The starting design was a 74-residue minibinder with a short, largely hydrophobic strand near its acidic N-terminus. It could not be placed with confidence anywhere on its target, bacterial type II secretion system protein E. All structures and binding effects described here were inferred by computation, not observed in experiments.

Target sequence: MAAIINKINEERDCHILTLEDPIEYLHKHKTSIVNQREIGHDSNSYANALRAALREDPDVILVGEMRDMETISIAITAAETGHLVFSTLHTIGAANTIDRIIDVFPPYQQQQIKVQLSTILQGVISQQLLARRDKHGRAAALEIMIPNPAIRNLIREGKTHQINSIIQTGAKFGMQTMDNSLLNLYRRNIISYEDAMVYAADQENIMRLASI

Starting design: QDEDEDEEAAMIVMANPANPSSASLRRIAELLERALEQMEENEEDEEEDEASRELIQFLRIALEAVERRLERRR

This is the structural model for those sequences.
């Protein structure tokens, strides 16, 4: 996702797509995109660009990458005040993503952030790109977390390591662990068993499920 | 990092449970669906089109997040 957003910004005028550039189309329909690379890597400039985007009262905000406390704080506030905020981080797994957000803040603020995040977080989608075996190119393994009351309580209490168990039981609500995504790619012969094991969070679980 | 390329990324979706409105969410979903349909129709070349595939994946993830929010409001 960060790579996708950066690619779009670098080639924006090249119109990578054959339709009316969907990112420009989204801007015309009250969607704002803020990318840290386009604005530069100065956190003050990025936060100022995000504030400027918010003044346009968009329905949706796409924040390219959240790296610093000020940017993350502004994005959380935007969500609390009625915006739909999409953003990216360089993490693997829903729990690790949540921890990365919290860890940016000094310890005396972290409990407040846990409470805020437990309320406003609506989803985490974590991606790993793996080399395909069946053709050239890459395949994506995805972990999808959609908070329910149990997950929100775990975030509030700082027990994010327990979230994966809830994701595993939430398949009918569209949730999916990274390991189940890897297993599906392996069973479809898209990736090797070795690659599935290298990227797995719980190798014993994948080994057990792959033998069925 | 050696390069600017990260193969590992997470997208988060944050919003007040009461906002944005269902009408806004439906409009955004329609826009994402149209963009995806056109990109997927043009995406028959399987070679060296990783940027388009990554954008398609981003749009699918965004659409799913919007649709799930709409379902909660029913």
């Amino acid at each position: 996702m960060a790579a996708i957003i950066n690619k779009i910004n670098e080639e924006r005028d090249c119109h990578i797509l054959t339709l009316e550039d969907p990112i420009e189309y989204l801007h015309k329909h009250k969607t704002s995109i803020v990318n840290q690379r386009e604005i530069g890597h100065d956190s003050n400039s990025y936060a100022n660009a995000l504030r400027a985007a918010l003044r346009e009262d968009p329905d949706v905000i796409l924040v390219g990458e959240m790296r610093d406390m000020e940017t993350i704080s502004i994005a959380i506030t935007a969500a609390e005040t009625g915006h739909l905020v999409f953003s990216t981080l360089h993490t693997i797994g829903a729990a690790n993503t949540i921890d990365r957000i919290i860890d940016v803040f000094p310890p005396y603020q972290q409990q407040q952030i846990k409470v805020q995040l437990s309320t406003i977080l609506q989803g985490v989608i974590s991606q790993q790109l793996l080399a395909r075996r069946d053709k050239h190119g890459r395949a994506a393994a995805l972990e999808i977390m959609i908070p329910n009351p149990a997950i929100r309580n775990l975030i509030r209490e700082g027990k994010t390591h327990q979230i994966n168990s809830i994701i595993q039981t939430g398949a009918k609500f569209g949730m999916q662990t990274m390991d189940n995504s890897l297993l599906n790619l392996y069973r479809r012969n898209i990736i090797s068993y070795e690659d599935a094991m290298v990227y797995a969070a719980d190798q014993e679980n994948i080994m057990r499920l792959a033998s069925i | 990092q050696d390069e600017d390329e990260d193969e590992e990324a997470a997208m988060i979706v944050m919003a007040n449970p009461a906002n944005p409105s269902s009408a806004s969410l439906r409009r955004i979903a329609e826009l994402l669906e149209r963009a995806l349909e056109q990109m997927e129709e043009n995406e028959e070349d399987e070679e060296e089109d990783e940027a388009s595939r990554e954008l398609i994946q981003f749009l699918r993830i965004a659409l799913e997040a919007v649709e799930r929010r709409l379902e909660r409001r029913r």

Each mutant was made from the current lead, the best design up to that point, and compared with it. Residues belong to the binder unless marked as the target's.

## Mutant 1

The first mutant put methionine in place of Glu8 in the strand, with leucine for Ala15, aspartate for Asn19 and serine for Ala35 in loops. None had known partners. The computed result was essentially unaltered binding. The binder still lacked a reliable position, and the starting design remained the lead.

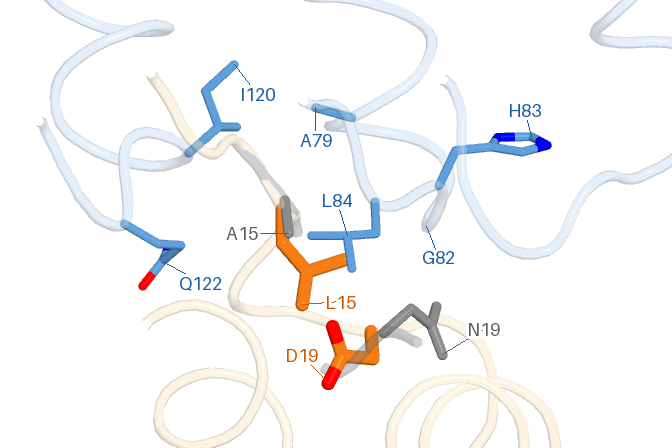
Leucine for Ala15 and aspartate for Asn19 near target Ala79, Leu84 and Gln122, with old side chains gray, new ones orange and target residues blue. In every panel, a dashed line is a polar contact in that particular model; a bond that most other predictions lack is treated as absent in the text.

## Mutant 2

Four loop positions changed: leucine in place of Asp4, proline for Ala15, leucine for Met39 and aspartate for Ile61. With these, the binder was predicted to bind more loosely. Neither design had a dependable placement, so contacts could not explain the loss.

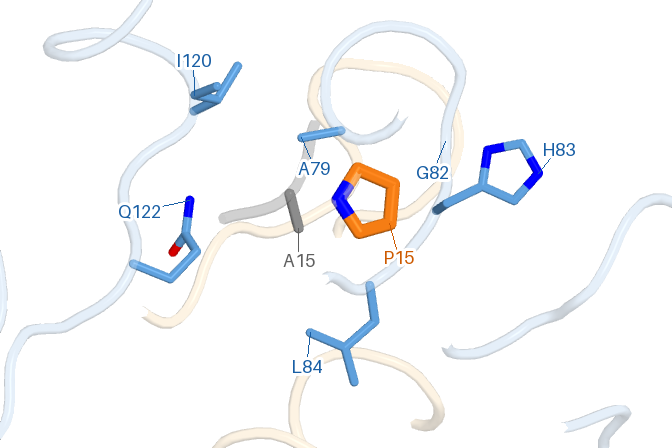
Proline in place of Ala15, near target Leu84, Ile120 and Gln122.

## Mutant 3

Proline went in place of Leu31 and glutamine in place of Glu46, both in loops. The predicted effect on binding was negligible. The docking stayed uncertain, and neither change was kept.

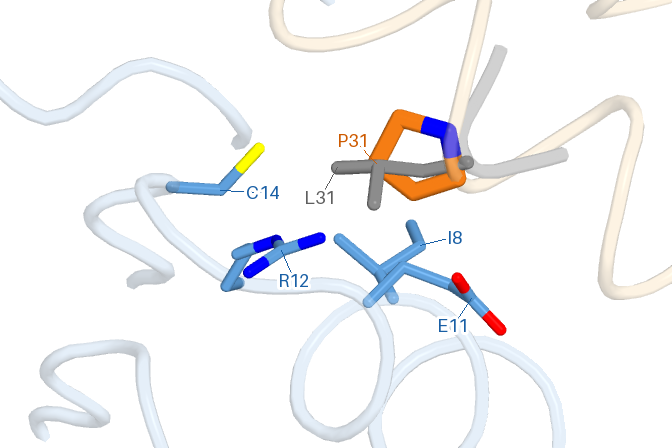
Proline in place of Leu31 near target Ile8, Glu11 and Arg12, with the old binder overlaid on the mutant's pose.

## Mutant 4

The strand received leucine in place of Met11 and isoleucine in place of Val13, while loops took glutamine for Asn42 and lysine for Arg72. None of the old residues had assignable contacts. Modelled binding showed a gain, and this mutant became the current lead.

The binder now had a defined position. Leu11 and Ile13 both rested against target Phe86. Leu11 also made side-chain contact and a backbone hydrogen bond with target Ile125, while Ile13 paired with the backbone of target Gln122 and Gly123. Gln42 and Lys72 found no lasting partners, so the strand changes probably mattered most, though neither was tested alone.

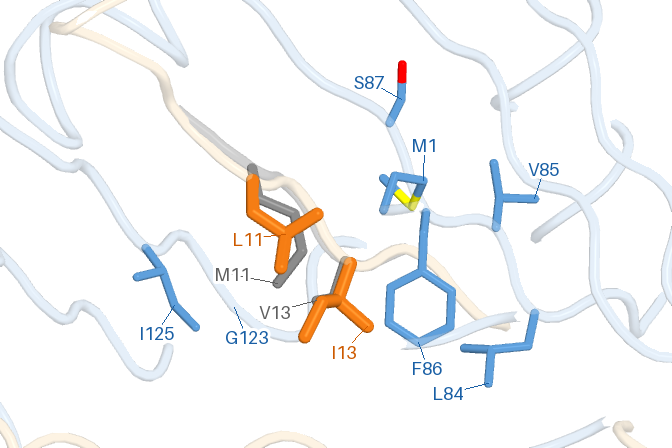
Isoleucine for Val13 and leucine for Met11, beside target Phe86, Gly123 and Ile125.

## Mutant 5

Arginine went in place of Gln38, a loop residue grazing target Ala3 and Lys7, and aspartate in place of Glu44, which had no stable partner. Computationally, this binder compared unfavorably with the current lead. Its placement became uncertain, which such faint original contacts did not explain.

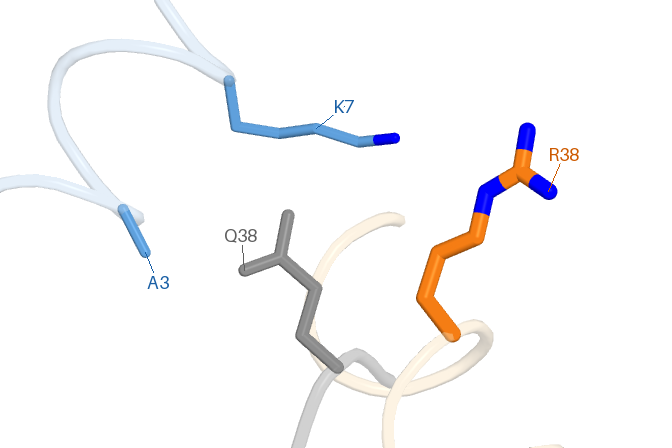
Arginine in place of Gln38 near target Ala3 and Lys7, overlaid on the earlier design's pose.

## Mutant 6

This mutant had histidine in place of Asn19, glutamine for Pro20 and aspartate for Ser24, in a loop that brushed target Thr81, Gly82 and Asp59. Computed binding was about the same, and the lead stood. His19 touched target Gly82 and Gln20 hydrogen-bonded to its backbone, but the binder shifted and Leu31 left target Ile8, perhaps cancelling any benefit.

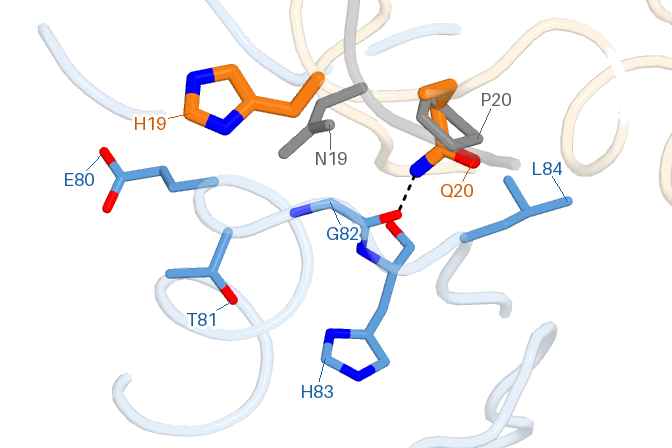
Histidine for Asn19 and glutamine for Pro20, near target Thr81 and Gly82.

## Mutant 7

The changes were arginine in place of Ala9, alanine for Met14 and histidine for Arg27. In the strand, Ala9 had paired with target Gln127, and Met14 had nestled among target Met66, Val85 and Ile120. Arg27 had lain against target Arg12 and Cys14.

So changed, the binder was predicted to hold more loosely, and it lost its defined position. Removing hydrophobic bulk at position 14 was one plausible cause.

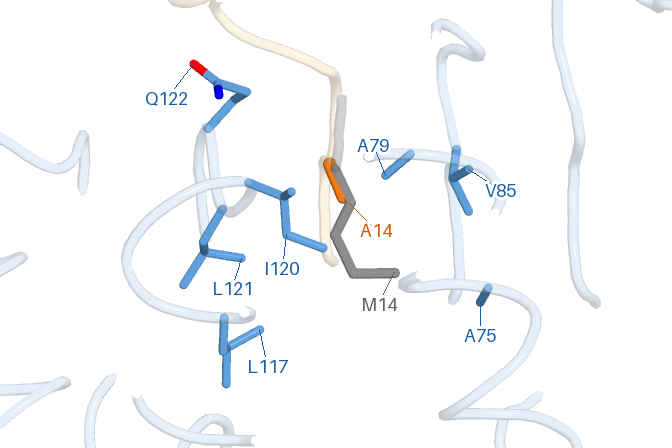
Alanine in place of Met14, among target Ala75, Val85 and Ile120.

## Mutant 8

Methionine went in place of Glu7, arginine in place of both Glu8 and Leu11, and glutamate in place of the unengaged Asp49. Glu7 had formed a salt bridge with target Arg138, Glu8 had touched target Ile92, and Leu11 had contacted target Phe86 and Ile125.

The binding prediction was a loss, with no reliable docking. Breaking the salt bridge and pushing a charge against a hydrophobic surface could each have contributed.

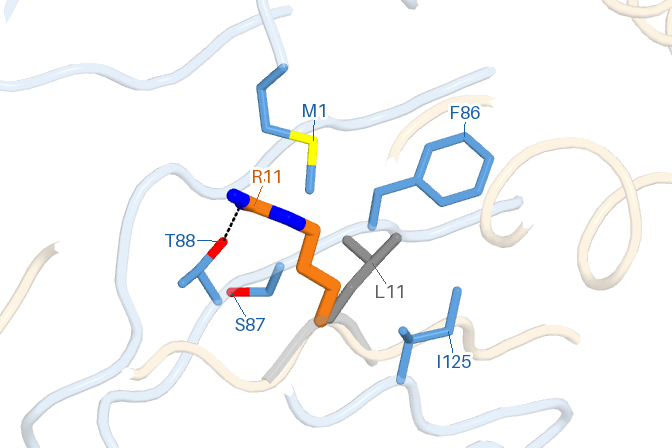
Arginine in place of Leu11, beside target Phe86 and Ile125.

## Mutant 9

Proline went in place of Asn16, and alanine in place of Glu43, which had no steady contact. Just past the strand, Asn16 had hydrogen-bonded to the backbone of target Ala79 and Glu80. Modelled binding fell below the current lead's, and the placement became doubtful. Proline has neither a backbone amide hydrogen nor a polar side chain, so it probably disrupted those bonds.

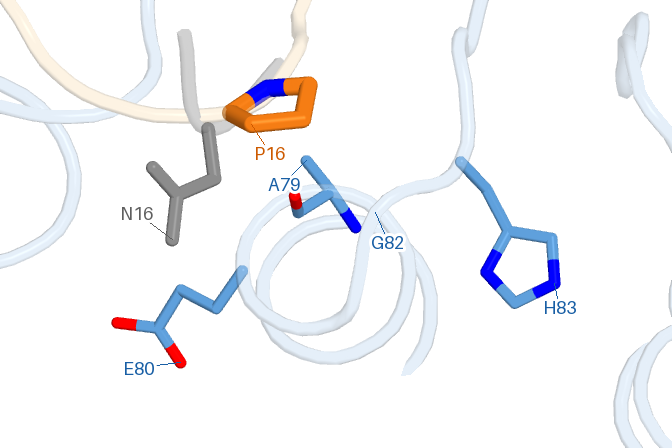
Proline in place of Asn16, near target Ala79 and Glu80.

## Mutant 10

This mutant carried serine in place of Asp2, glutamate for Ala10, lysine for Asn19 and tyrosine for Phe58. Strand residue Ala10 had paired with target Leu89 and sat against target Thr97 and Ser126, while Phe58 had met target Ile125 and Ile144. The others had made little or no contact.

In the computation, it bound less favorably than the lead and could not be placed securely. Glutamate may have been too large and charged for the space around position 10.

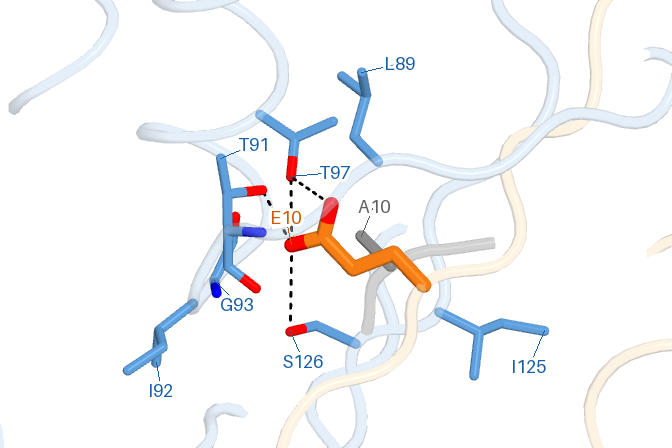
Glutamate in place of Ala10, among target Leu89, Thr97 and Ser126.

## Mutant 11

The strand took valine in place of Ile12 and isoleucine in place of Met14, and a loop took arginine for Glu54 and phenylalanine for Leu55. Ile12 had touched target Ser87, Thr88, Leu89 and Thr97, and Met14 the patch around target Val85. Glu54 had hydrogen-bonded to target Gln176, and Leu55 had met target Leu142. Tighter binding was computed, making this the current lead.

Both strand positions kept their backbone bonds. Val12 contacted target Leu89 and Ile101, and Ile14 fitted among target Ala75, Ala79, Val85, Ile120 and Leu121. The binder shifted, bringing Phe55 onto target Ile125 and Gln127, while Arg54 only grazed the target. Better hydrophobic fit may have outweighed the lost contacts, which included Glu50's salt bridge with target Arg188.

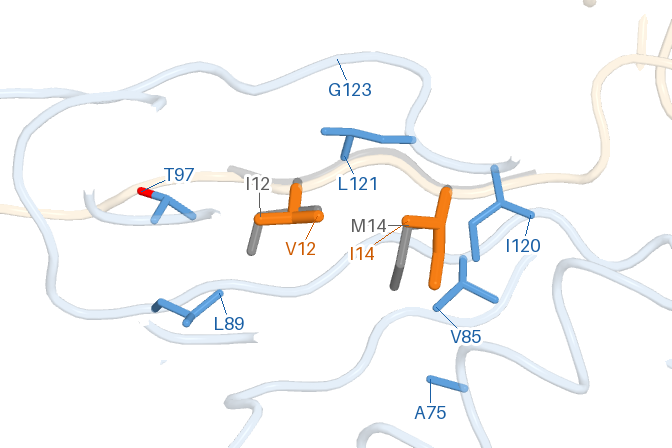
Isoleucine for Met14 and valine for Ile12, among target Ala75, Val85, Leu89 and Ile120.

## Mutant 12

Methionine went in place of Ala9, which had only paired with the backbone of target Gln127. Leucine replaced Arg69, a loop residue hydrogen-bonded to the backbone of target Asp59 and Gly82. With both, the binder was predicted to bind more tightly, and it became the lead.

Met9 kept the pairing and reached target Thr88, while Leu69 settled against target Asp59 and Val60. Elsewhere, Ile28, Ala35 and Ala65 gained contacts with target Phe86, Ile125 and Ile16, respectively. Broader nonpolar contact was the likely benefit.

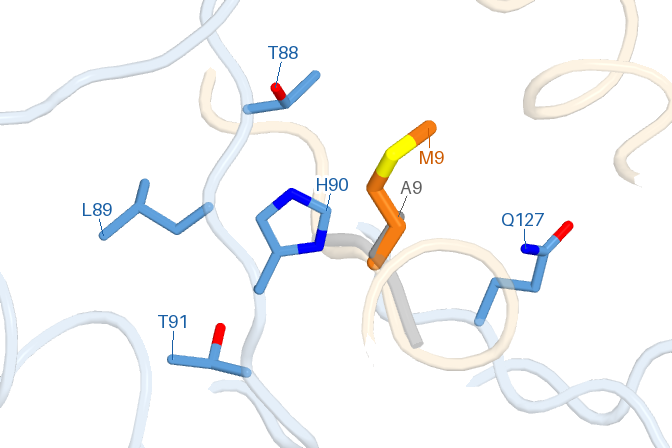
Methionine in place of Ala9, beside target Thr88, His90 and Gln127.

## Mutant 13

Methionine returned in place of Leu11, which lay on target Phe86 and Ile125, and alanine replaced Arg68, which sat near the like charge of target Arg12. Predicted binding was essentially unchanged, and neither change was kept.

Met11 held its backbone bond and its contact with target Phe86, but its side chain and Ala35 both left target Ile125. Relief of charge repulsion may have compensated, or both changes may have mattered little.

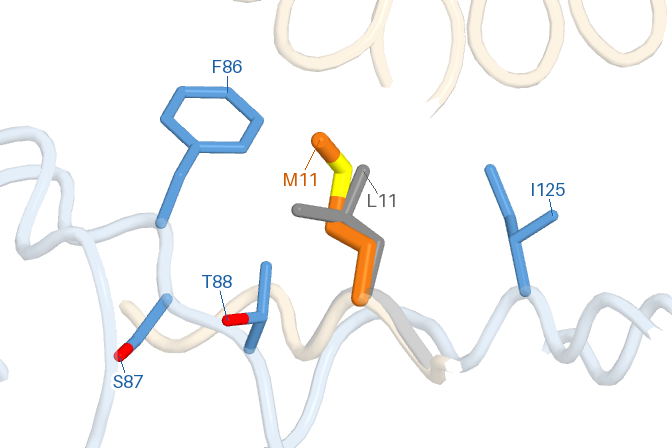
Methionine in place of Leu11, beside target Phe86 and Ile125.

## Mutant 14

Three loop positions changed: glutamine in place of Asp6, valine for Ala15 and threonine for Arg68, the neighbor of target Arg12. Asp6 had skimmed target His90, Gln127 and Leu129. Ala15 had touched target Leu84 and bonded through its backbone to target Ile120 and Gln122.

The modelled result was a loss relative to the lead. Val15 kept those contacts and also pressed on target Gln122, Gln6 and Thr68 made little or no contact, and the binder shifted. The contacts offered no clear cause.

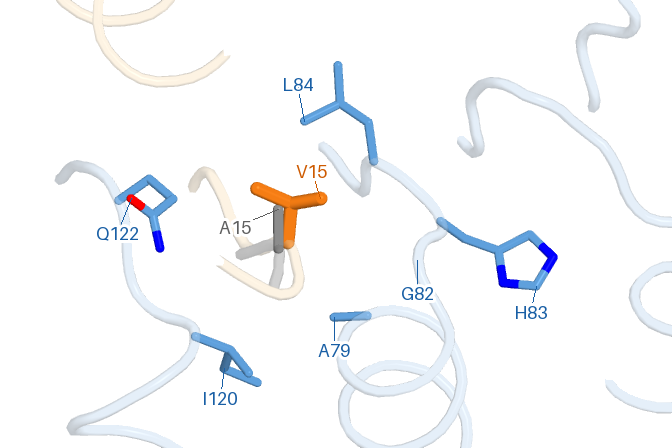
Valine in place of Ala15, near target Leu84, Ile120 and Gln122.

## Mutant 15

Lysine went in place of Glu5, whose backbone bonded to target His90, with proline for Ala15 and leucine for Arg68, whose surroundings were as just described. Computationally, this binder fared far worse than the lead and had no trustworthy placement. Proline probably disturbed the backbone bonding at the strand's end. It had also appeared at this position in the weaker mutant 2, but was never tested alone.

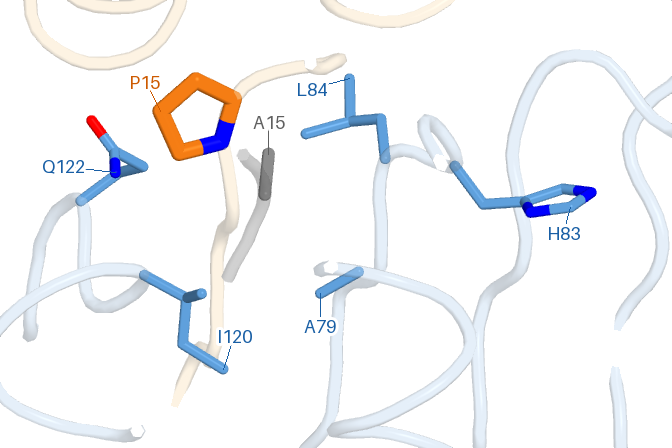
Proline in place of Ala15 near target Leu84, Ile120 and Gln122, overlaid on the earlier design's pose.

## Mutant 16

Serine went in place of Val12, which contacted target Leu89 and Ile101, and arginine in place of Lys72, which formed a salt bridge with target Asp59. Much weaker binding was computed.

Ser12 added a hydrogen bond to target Ser87 but gave up the hydrophobic contacts, and Arg72 lost the salt bridge. The binder shifted, costing Ile28, Gln38 and Met39 contacts too. A polar group probably suited this greasy site poorly, although either change could have contributed.

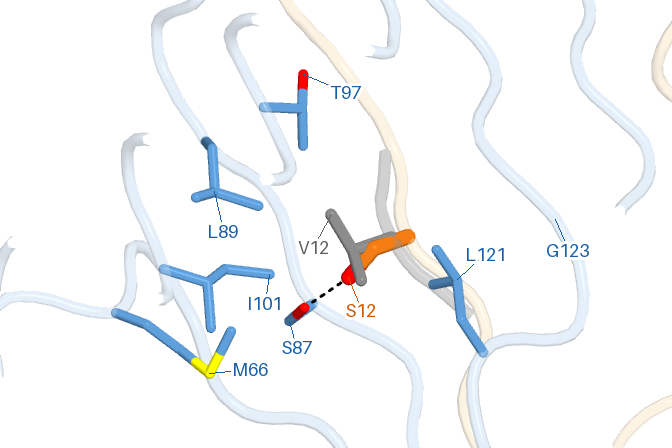
Serine in place of Val12, among target Ser87, Leu89 and Ile101.

## Mutant 17

This mutant had serine in place of Ala10, phenylalanine for Ser52 and arginine for Phe58. Ala10 had faced target Thr97 and Ser126. In the loop, Ser52 had brushed target Leu129, and Phe58 had rested on target Leu62 and Thr88. Once changed, the binder was predicted to hold more tightly, and it became the current lead.

Ser10 kept its backbone pairing and hydrogen-bonded to target Thr91, Thr97 and Ser126, its small hydroxyl apparently suiting a polar niche that glutamate had not. Phe52 covered target Leu129 and Ala140. Arg58 formed a salt bridge with target Glu20, and Asp49 gained one with target Arg138. All three changes plausibly helped.

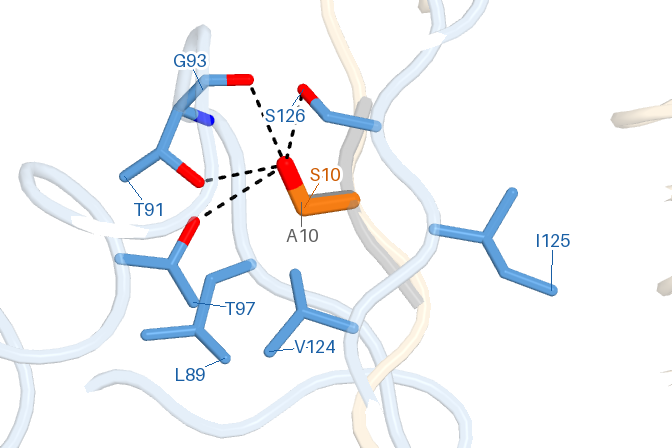
Serine in place of Ala10, among target Thr91, Thr97 and Ser126.

## Mutant 18

Tyrosine went in place of both Pro17 and Lys72, loop residues touching target Thr119 and Asp13, respectively. Alanine replaced Phe52, which lay over target Leu129 and Ala140. The binding prediction was a loss.

Ala52 no longer reached target Ala140, Tyr17 only skimmed the surface, and Tyr72 stayed on target Asp13. Ala35 also left target Ile125, so thinner packing was the likely cause.

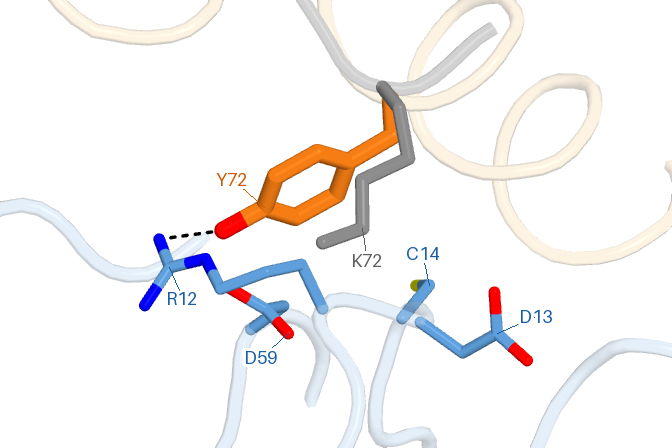
Tyrosine in place of Lys72, near target Asp13, Cys14 and Asp59.

## The resulting design

Mutant 17 was the best overall, combining the changes from mutants 4, 11, 12 and 17. It had a confidently modelled interface and was predicted to bind far better than the starting design.

Final sequence: QDEDEDEEMSLVIIANPANPSSASLRRIAELLERALEQMEEQEEDEEEDEAFRRFIQRLRIALEAVERLLEKRR

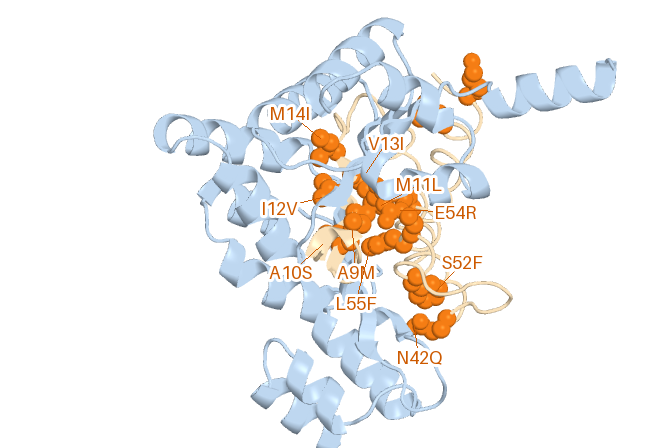
The whole final complex, with the target pale blue, the binder pale orange and side chains that differ from the start shown as orange spheres.

## What the predictions favored

The predictions favored a strand whose backbone paired on both sides, with target Val85 to Leu89 and target Gln122 to Gln127. Because changes came in groups, individual preferences remained inferences. Position 10 appeared to need a small side chain, with serine matching the target's nearby hydroxyls. Its neighbors were best hydrophobic: methionine at 9, leucine or methionine at 11, and branched valine or isoleucine at 12 to 14.

Beyond the strand, the favored design placed aromatic rings at 52 and 55 against target Leu129 and Ile125, and leucine at 69 against target Val60. It also matched charges, with Arg58 facing target Glu20, and Glu7 and Asp49 facing target Arg138.

The predictions disfavored mutants with proline at 15 or 16, a charge at 10 or 11, serine at 12 or alanine at 14. A binder for this target would be expected to do best by preserving the strand's backbone bonds, filling the hydrophobic sites beside it, and adding polar groups only where they gain partners without sacrificing that packing.